Client: A lone histidine sits among helical glutamates at the site on my target, a four helix bundle protein from Lachnospiraceae.

The target sequence is: MVYPEGKRTEVKGAEPMNQELEMQAMDFAIHVAELVKYLREEGGNFPLCDRLLTAATGLGCDCRAWSREGSGRVLGRALLLTEEIDYVLEIALRAGYLNDKQSRPIREDCKRLRRQLETCAREIRE

My starting nanobody is: EVQLVESGGGLVQAGGSLRLSCAASGRTFSTYYMGWFRQAPGKERTFVARISSSGGSTYYADSVKGRFTISRDNAKNTVYLQMNSLKPEDTAIYYCAAGEILDYRFEGAYWGQGTQVTVSS

Structure prediction before any mutation:
Amino acid sequence: MVYPEGKRTEVKGAEPMNQELEMQAMDFAIHVAELVKYLREEGGNFPLCDRLLTAATGLGCDCRAWSREGSGRVLGRALLLTEEIDYVLEIALRAGYLNDKQSRPIREDCKRLRRQLETCAREIRE
Amino acid sequence: EVQLVESGGGLVQAGGSLRLSCAASGRTFSTYYMGWFRQAPGKERTFVARISSSGGSTYYADSVKGRFTISRDNAKNTVYLQMNSLKPEDTAIYYCAAGEILDYRFEGAYWGQGTQVTVSS
Repeated sequence: MVYPEGKRTEVKGAEPMNQELEMQAMDFAIHVAELVKYLREEGGNFPLCDRLLTAATGLGCDCRAWSREGSGRVLGRALLLTEEIDYVLEIALRAGYLNDKQSRPIREDCKRLRRQLETCAREIRE
Repeated sequence: EVQLVESGGGLVQAGGSLRLSCAASGRTFSTYYMGWFRQAPGKERTFVARISSSGGSTYYADSVKGRFTISRDNAKNTVYLQMNSLKPEDTAIYYCAAGEILDYRFEGAYWGQGTQVTVSS
């Protein structure tokens, strides 16, 4: 899939899945940043805040790179980052920094992003 | 705990504009995701718009995208809904919702009592 203008006659986005993934990953990273702000200021200063934010922004950057360049290399890294984020969120939950109600939407969104990335990675390998 | 009071509803002609406000009482308004929902007579409450606690992320239902704008002023503990190009199908009771930290789907949200918006042709 190539992004240069003029290579395609399609009027709407040529790679809707890639663009949707990039937009969802950006929105997810913003939610993580909001969570980190809470954890630092109100929620007991969770010691893994920096790691959580770094993983979320790395995921967003990888999704952007995939959307713009189509590089399959970044999909593997993005998948590992979703696992890292899920793991750190579970630590926050089980260590008492978040309760289940607080963490459920962001954990579900992380899993949804992982499934989308798995689909993209499978399609490249096949 | 938070209490929410909507205001700014009323009767407006099609094509007109209206600005709704939602004043929040209680502490830590800046940590809440805020949203607007609406309920037409005989129908279920439906999502209209959401804004993240910092204001950095907004999201709109397709039916209002491009016509409505959600915003917030954390210094005034207030969220707004600017409604432009109003249509009769926008007629509903509009509810403000507050989702505590990360409840951006509003599954355990606090709700206001609503404000009526009526759009006449």

Consultant: Residues are numbered sequentially along each chain, without antibody numbering. Every structure and effect on binding here comes from a computational prediction, with nothing measured. Your starting nanobody has no reliably predicted pose.

Client: Is Y32R, in CDR1, likely to make it stickier?

Consultant: Yes, likely stickier, so this mutant becomes the baseline. Binder Arg32 makes no consistent contact with the target, which leaves the gain unexplained.

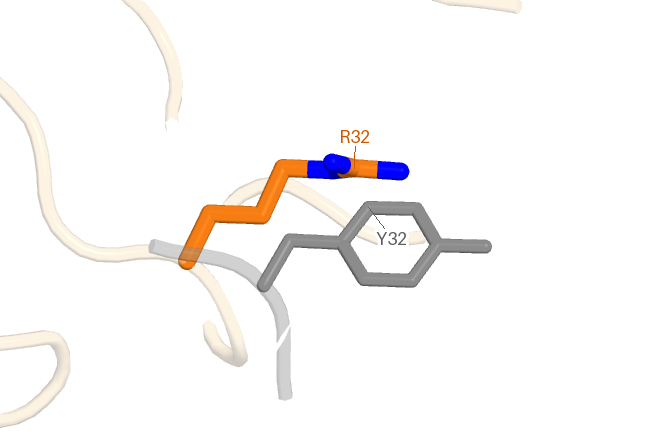
Y32R, with the old side chain gray and the new one orange; target residues, blue in these close-ups, are too distant to appear here. Here and below, any dashes link polar atoms that lie close in one sampled model; the text goes by what most predictions agree on, which may be fewer bonds.

Client: Estimate what R105H, in CDR3, does to binding.

Consultant: It likely maintains it, and the baseline stays. Binder Arg105 rests on target Pro105 and forms salt bridges with Glu108 and Asp109. In a shifted pose, histidine keeps the proline contact and hydrogen-bonds to Glu108, which may be compensation enough.

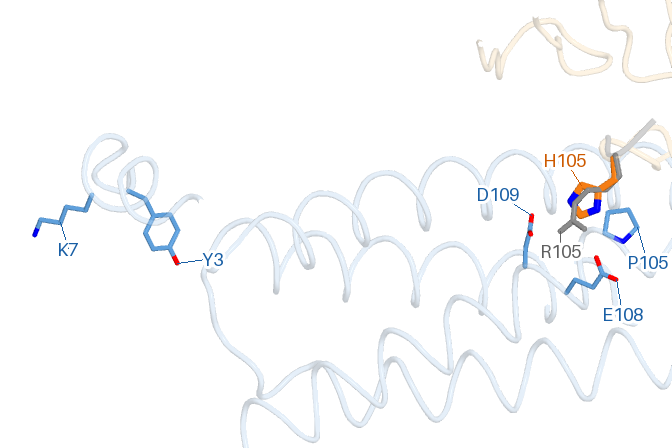
R105H with target Pro105, Glu108 and Asp109.

Client: Does Y104V, also in CDR3, damage the interface?

Consultant: Yes, binding likely suffers badly, so we keep tyrosine. Binder Tyr104 lies against target His31, Pro105, Ile106 and Asp109, hydrogen-bonding to Asp109 and the backbone of Pro105 and Ile106. With valine, no dependable pose emerges. It has neither the ring's reach nor its hydroxyl, which suggests tyrosine is an anchor.

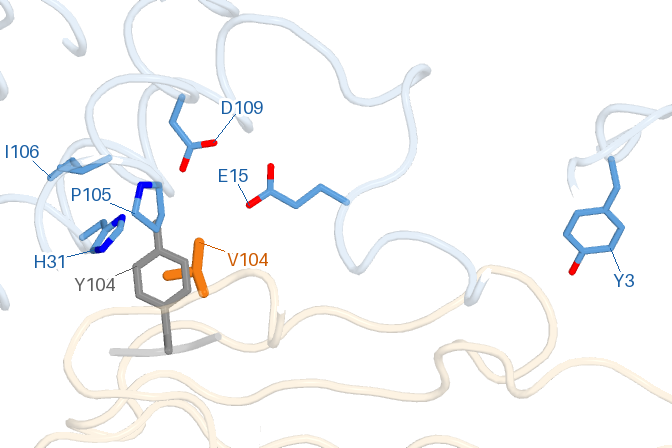
Y104V with target His31, Pro105, Ile106 and Asp109.

Client: Is binding better after T31N, in CDR1?

Consultant: Better, by prediction, and we carry it forward. Binder Thr31 only grazes target Glu42, whereas asparagine hydrogen-bonds to it as the pose shifts. Its amide probably reaches the carboxylate more easily than threonine's hydroxyl does.

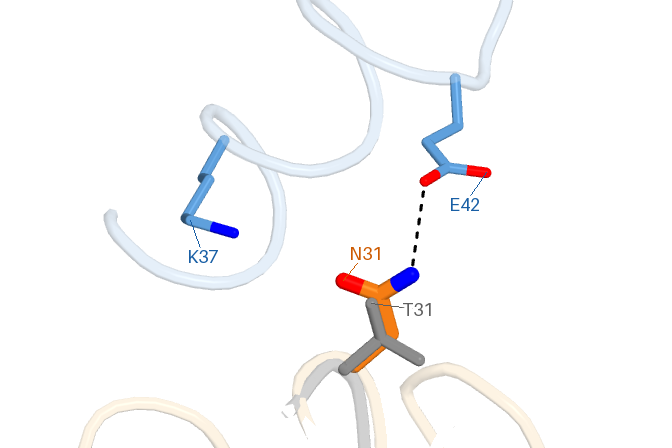
T31N with target Lys37 and Glu42.

Client: Would S52F, in CDR2, make the binder stickier?

Consultant: No, likely unchanged, so serine stays. Binder Ser52 touches and hydrogen-bonds to target Glu34, while phenylalanine can only press against it. The pose moves: binder Tyr33 leaves target His31 and, along with binder Ser57, bonds to Glu34, while binder Ser53 lets go. These exchanges seem to cancel.

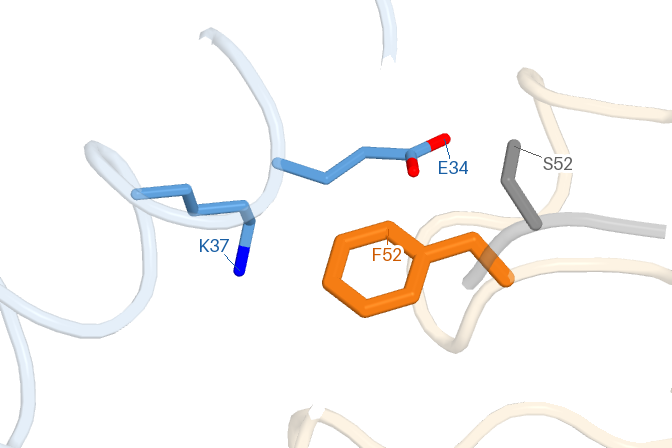
S52F with target Glu34 and Lys37.

Client: What is your estimate for G108S, in CDR3?

Consultant: It likely maintains binding, and we leave it out. Glycine and serine both just brush target Lys101. Elsewhere, binder Tyr104 gains packing on target Ile106, but binder Glu107 approaches the like-charged target Glu108.

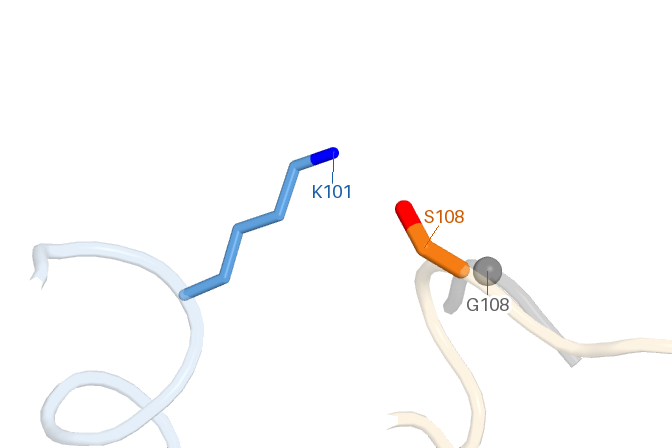
G108S with target Lys101.

Client: Can you tell me whether L102G, in CDR3, harms the interface?

Consultant: No, it likely benefits binding, giving a new baseline. Binder Leu102 packs against target Leu35, Tyr38 and Gln102; glycine merely skims Leu35, Gln102 and Pro105. However, binder Asn31 now reaches target Tyr38 and Glu41, and the backbone of binder Ser30 bonds to target Lys37. Removing bulk may let CDR1 settle closer. That apparently outweighs binder Ser57 losing target Asp27 and Ile30, and binder Glu107 losing its salt bridge to target Arg104.

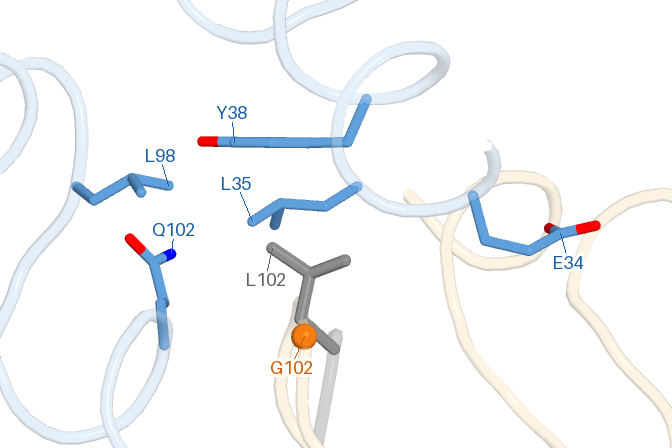
L102G with target Leu35, Tyr38 and Gln102.

Client: Is binding better with Y104W, or not?

Consultant: It is predicted to be worse, so tyrosine remains. Tryptophan covers the same target residues and hydrogen-bonds to His31 and Asp109, but loses the bond to the Pro105 backbone. The pose shifts, bringing the binder's framework onto target Val11 and Ala14 and breaking binder Ser53's backbone bond to target Glu34. The larger ring may not fit without displacing the nanobody.

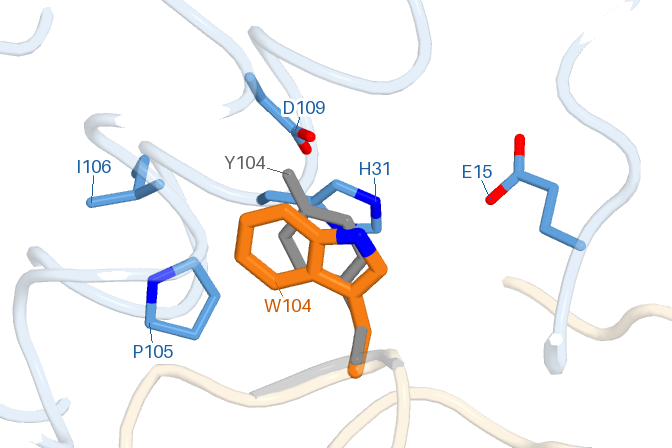
Y104W with target His31, Pro105, Ile106 and Asp109, the old binder laid onto the new pose.

Client: On the present baseline, is S52F likely to add stickiness?

Consultant: Yes, likely stickier, and we adopt it. Phenylalanine again gives up serine's hydrogen bond to target Glu34 while keeping the packing. This time binder Asn31 gains target Lys37 and Glu42, and binder Arg32 forms a salt bridge with Glu42. Binder Ser30 releases target Lys37, and binder Tyr33 releases target His31. Only L102G separates the two backgrounds, so the ring's benefit appears to depend on that glycine.

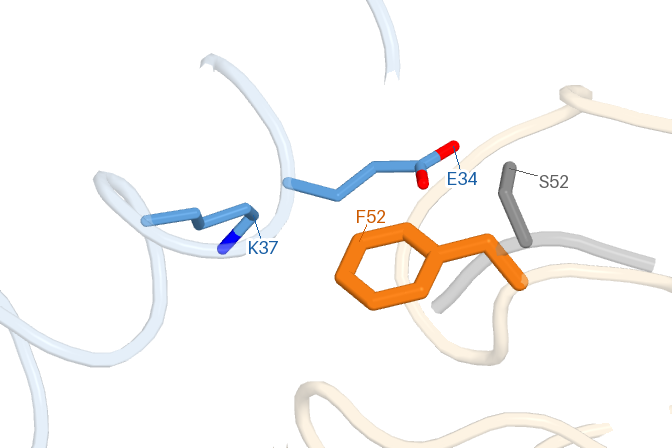
S52F on the Gly102 background, with target Glu34 and Lys37.

Client: Estimate the effect of Y59F, in CDR2.

Consultant: It likely maintains binding, so the baseline stands. Binder Tyr59 touches and hydrogen-bonds to target Asp27. Without the hydroxyl, the ring lies on target Glu5 instead, and binder Arg50 pairs with that glutamate. It looks like an even trade.

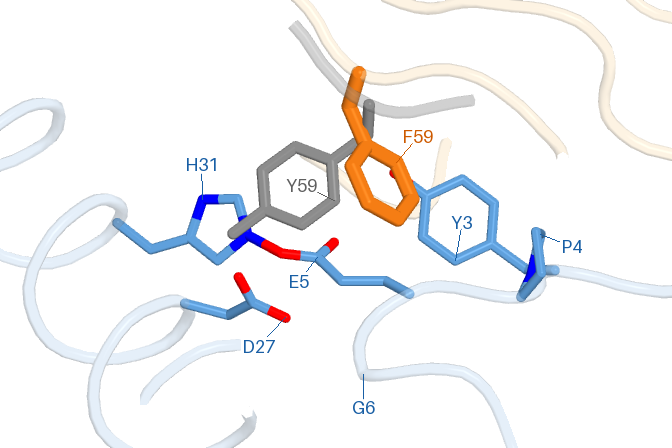
Y59F with target Glu5 and Asp27.

Client: Does E100D, in CDR3, damage the interface?

Consultant: No, binding likely benefits, and the change joins the baseline. Neither acid holds a steady contact with the target, but binder Arg50 gains a salt bridge to target Glu5, and binder Tyr59 settles against it. The shorter side chain may act indirectly through loop shape. Similar contacts bring no gain with Y59F, so they are an incomplete explanation.

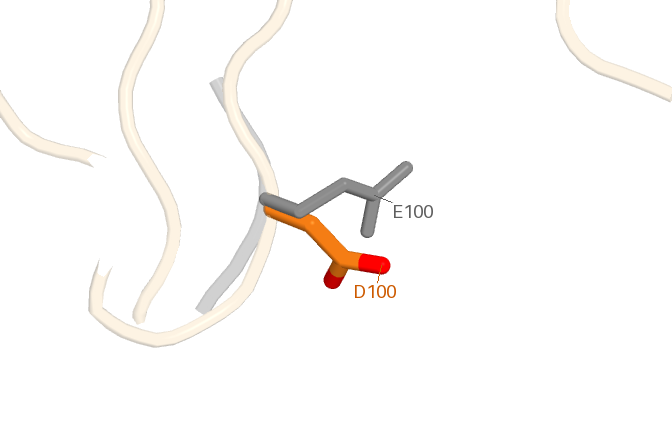
E100D, with no target residue near enough to draw.

Client: Is binding better after I101V, next door?

Consultant: No, it is predicted to be about the same, and isoleucine stays. Both branched, hydrophobic side chains sit against target Tyr38 and Gln102, so the extra carbon seems dispensable.

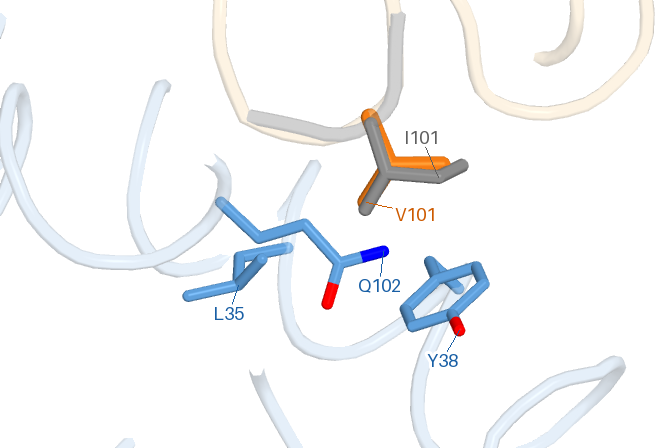
I101V with target Leu35, Tyr38 and Gln102.

Client: Is F52N likely to make the binder stickier?

Consultant: No, likely far less sticky, so we keep phenylalanine. Asparagine adds a hydrogen bond to the packing on target Glu34, and binder Ser30 and Tyr33 recover the contacts they have with serine here. But binder Asn31 loses target Lys37 and Glu42, and binder Arg32 loses its salt bridge. The ring's value may lie in positioning CDR1, though that does not fully explain so large a drop.

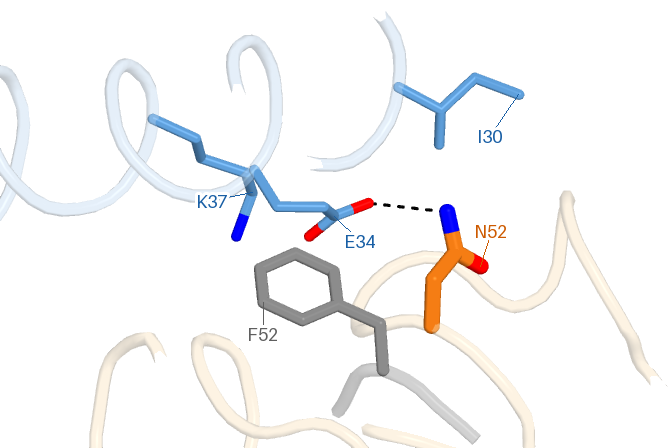
F52N with target Ile30, Glu34 and Lys37.

Client: With Asp100 in the binder, how do you rate Y59F?

Consultant: It likely maintains binding, and the baseline is unchanged. Binder Tyr59 already rests on target Glu5. Phenylalanine does too and adds target Arg8, while binder Arg45 makes a backbone hydrogen bond with target Val2. The hydroxyl seems optional on both backgrounds.

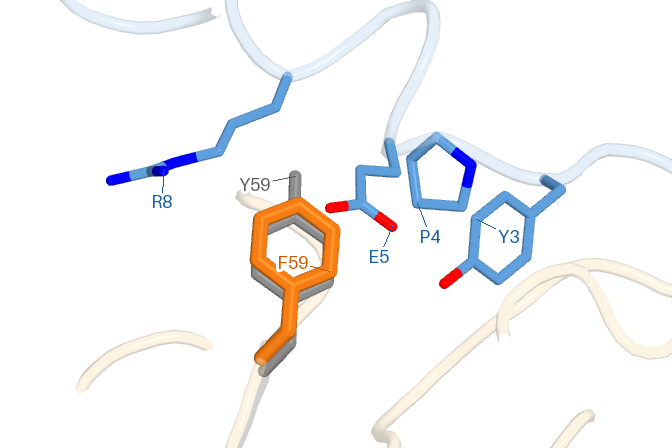
Y59F on the Asp100 background, with target Glu5 and Arg8.

Client: Does R105Y hurt the interface?

Consultant: Yes, binding likely suffers, so arginine stays. Binder Arg105 now lies against target Tyr3 and forms a salt bridge with Asp109, despite the nearby positive Arg112. Tyrosine touches and hydrogen-bonds to Asp109 but gives up Tyr3. Binder Ile101 gains target Leu35, while the binder's Asn31 and Arg50 lose target Lys37 and Glu5, respectively. Since histidine is tolerated on an earlier baseline, these wider losses may matter as much as the missing charge.

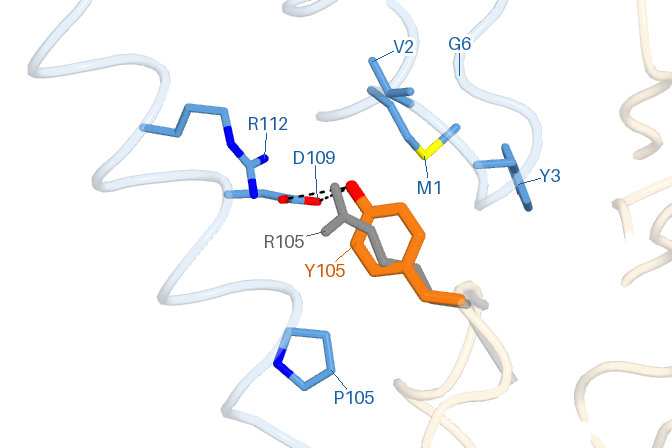
R105Y with target Tyr3, Asp109 and Arg112.

Client: Which design comes out best overall?

Consultant: The one carrying Y32R + T31N + L102G + S52F + E100D. It is predicted to bind far better than the start, with a confidently modelled interface.

Its sequence is: EVQLVESGGGLVQAGGSLRLSCAASGRTFSNRYMGWFRQAPGKERTFVARIFSSGGSTYYADSVKGRFTISRDNAKNTVYLQMNSLKPEDTAIYYCAAGDIGDYRFEGAYWGQGTQVTVSS

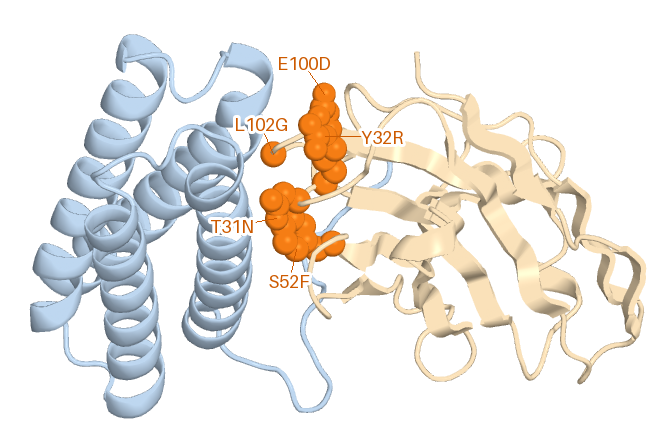
The final complex, with the target pale blue, the binder pale orange and the side chains that differ from the start as orange spheres.

Client: So what does this target want from a binder?

Consultant: The predictions favor tyrosine at binder position 104, packed among target His31, Pro105 and Ile106 and hydrogen-bonded to Asp109 and the Pro105 backbone. They also favor hydrogen-bond donors and positive charge facing the target's acids: binder Asn31 at Glu41 and Glu42, Arg32 at Glu42, Tyr33 and Ser57 at Glu34, Arg50 at Glu5, and Arg105 at Asp109.

Shape matters too. The modelled interface prefers glycine at binder position 102 and, with that in place, phenylalanine at 52 against target Glu34. Aspartate at binder position 100 seems to help indirectly. There is latitude at binder positions 101, where either isoleucine or valine covers target Tyr38, and 59, where either tyrosine or phenylalanine serves.

The predictions argue against valine or tryptophan at binder position 104, asparagine at 52, tyrosine at 105 and a return to leucine at 102. They favor judging each change by the whole interface, because a new hydrogen bond can come at the cost of contacts in another loop.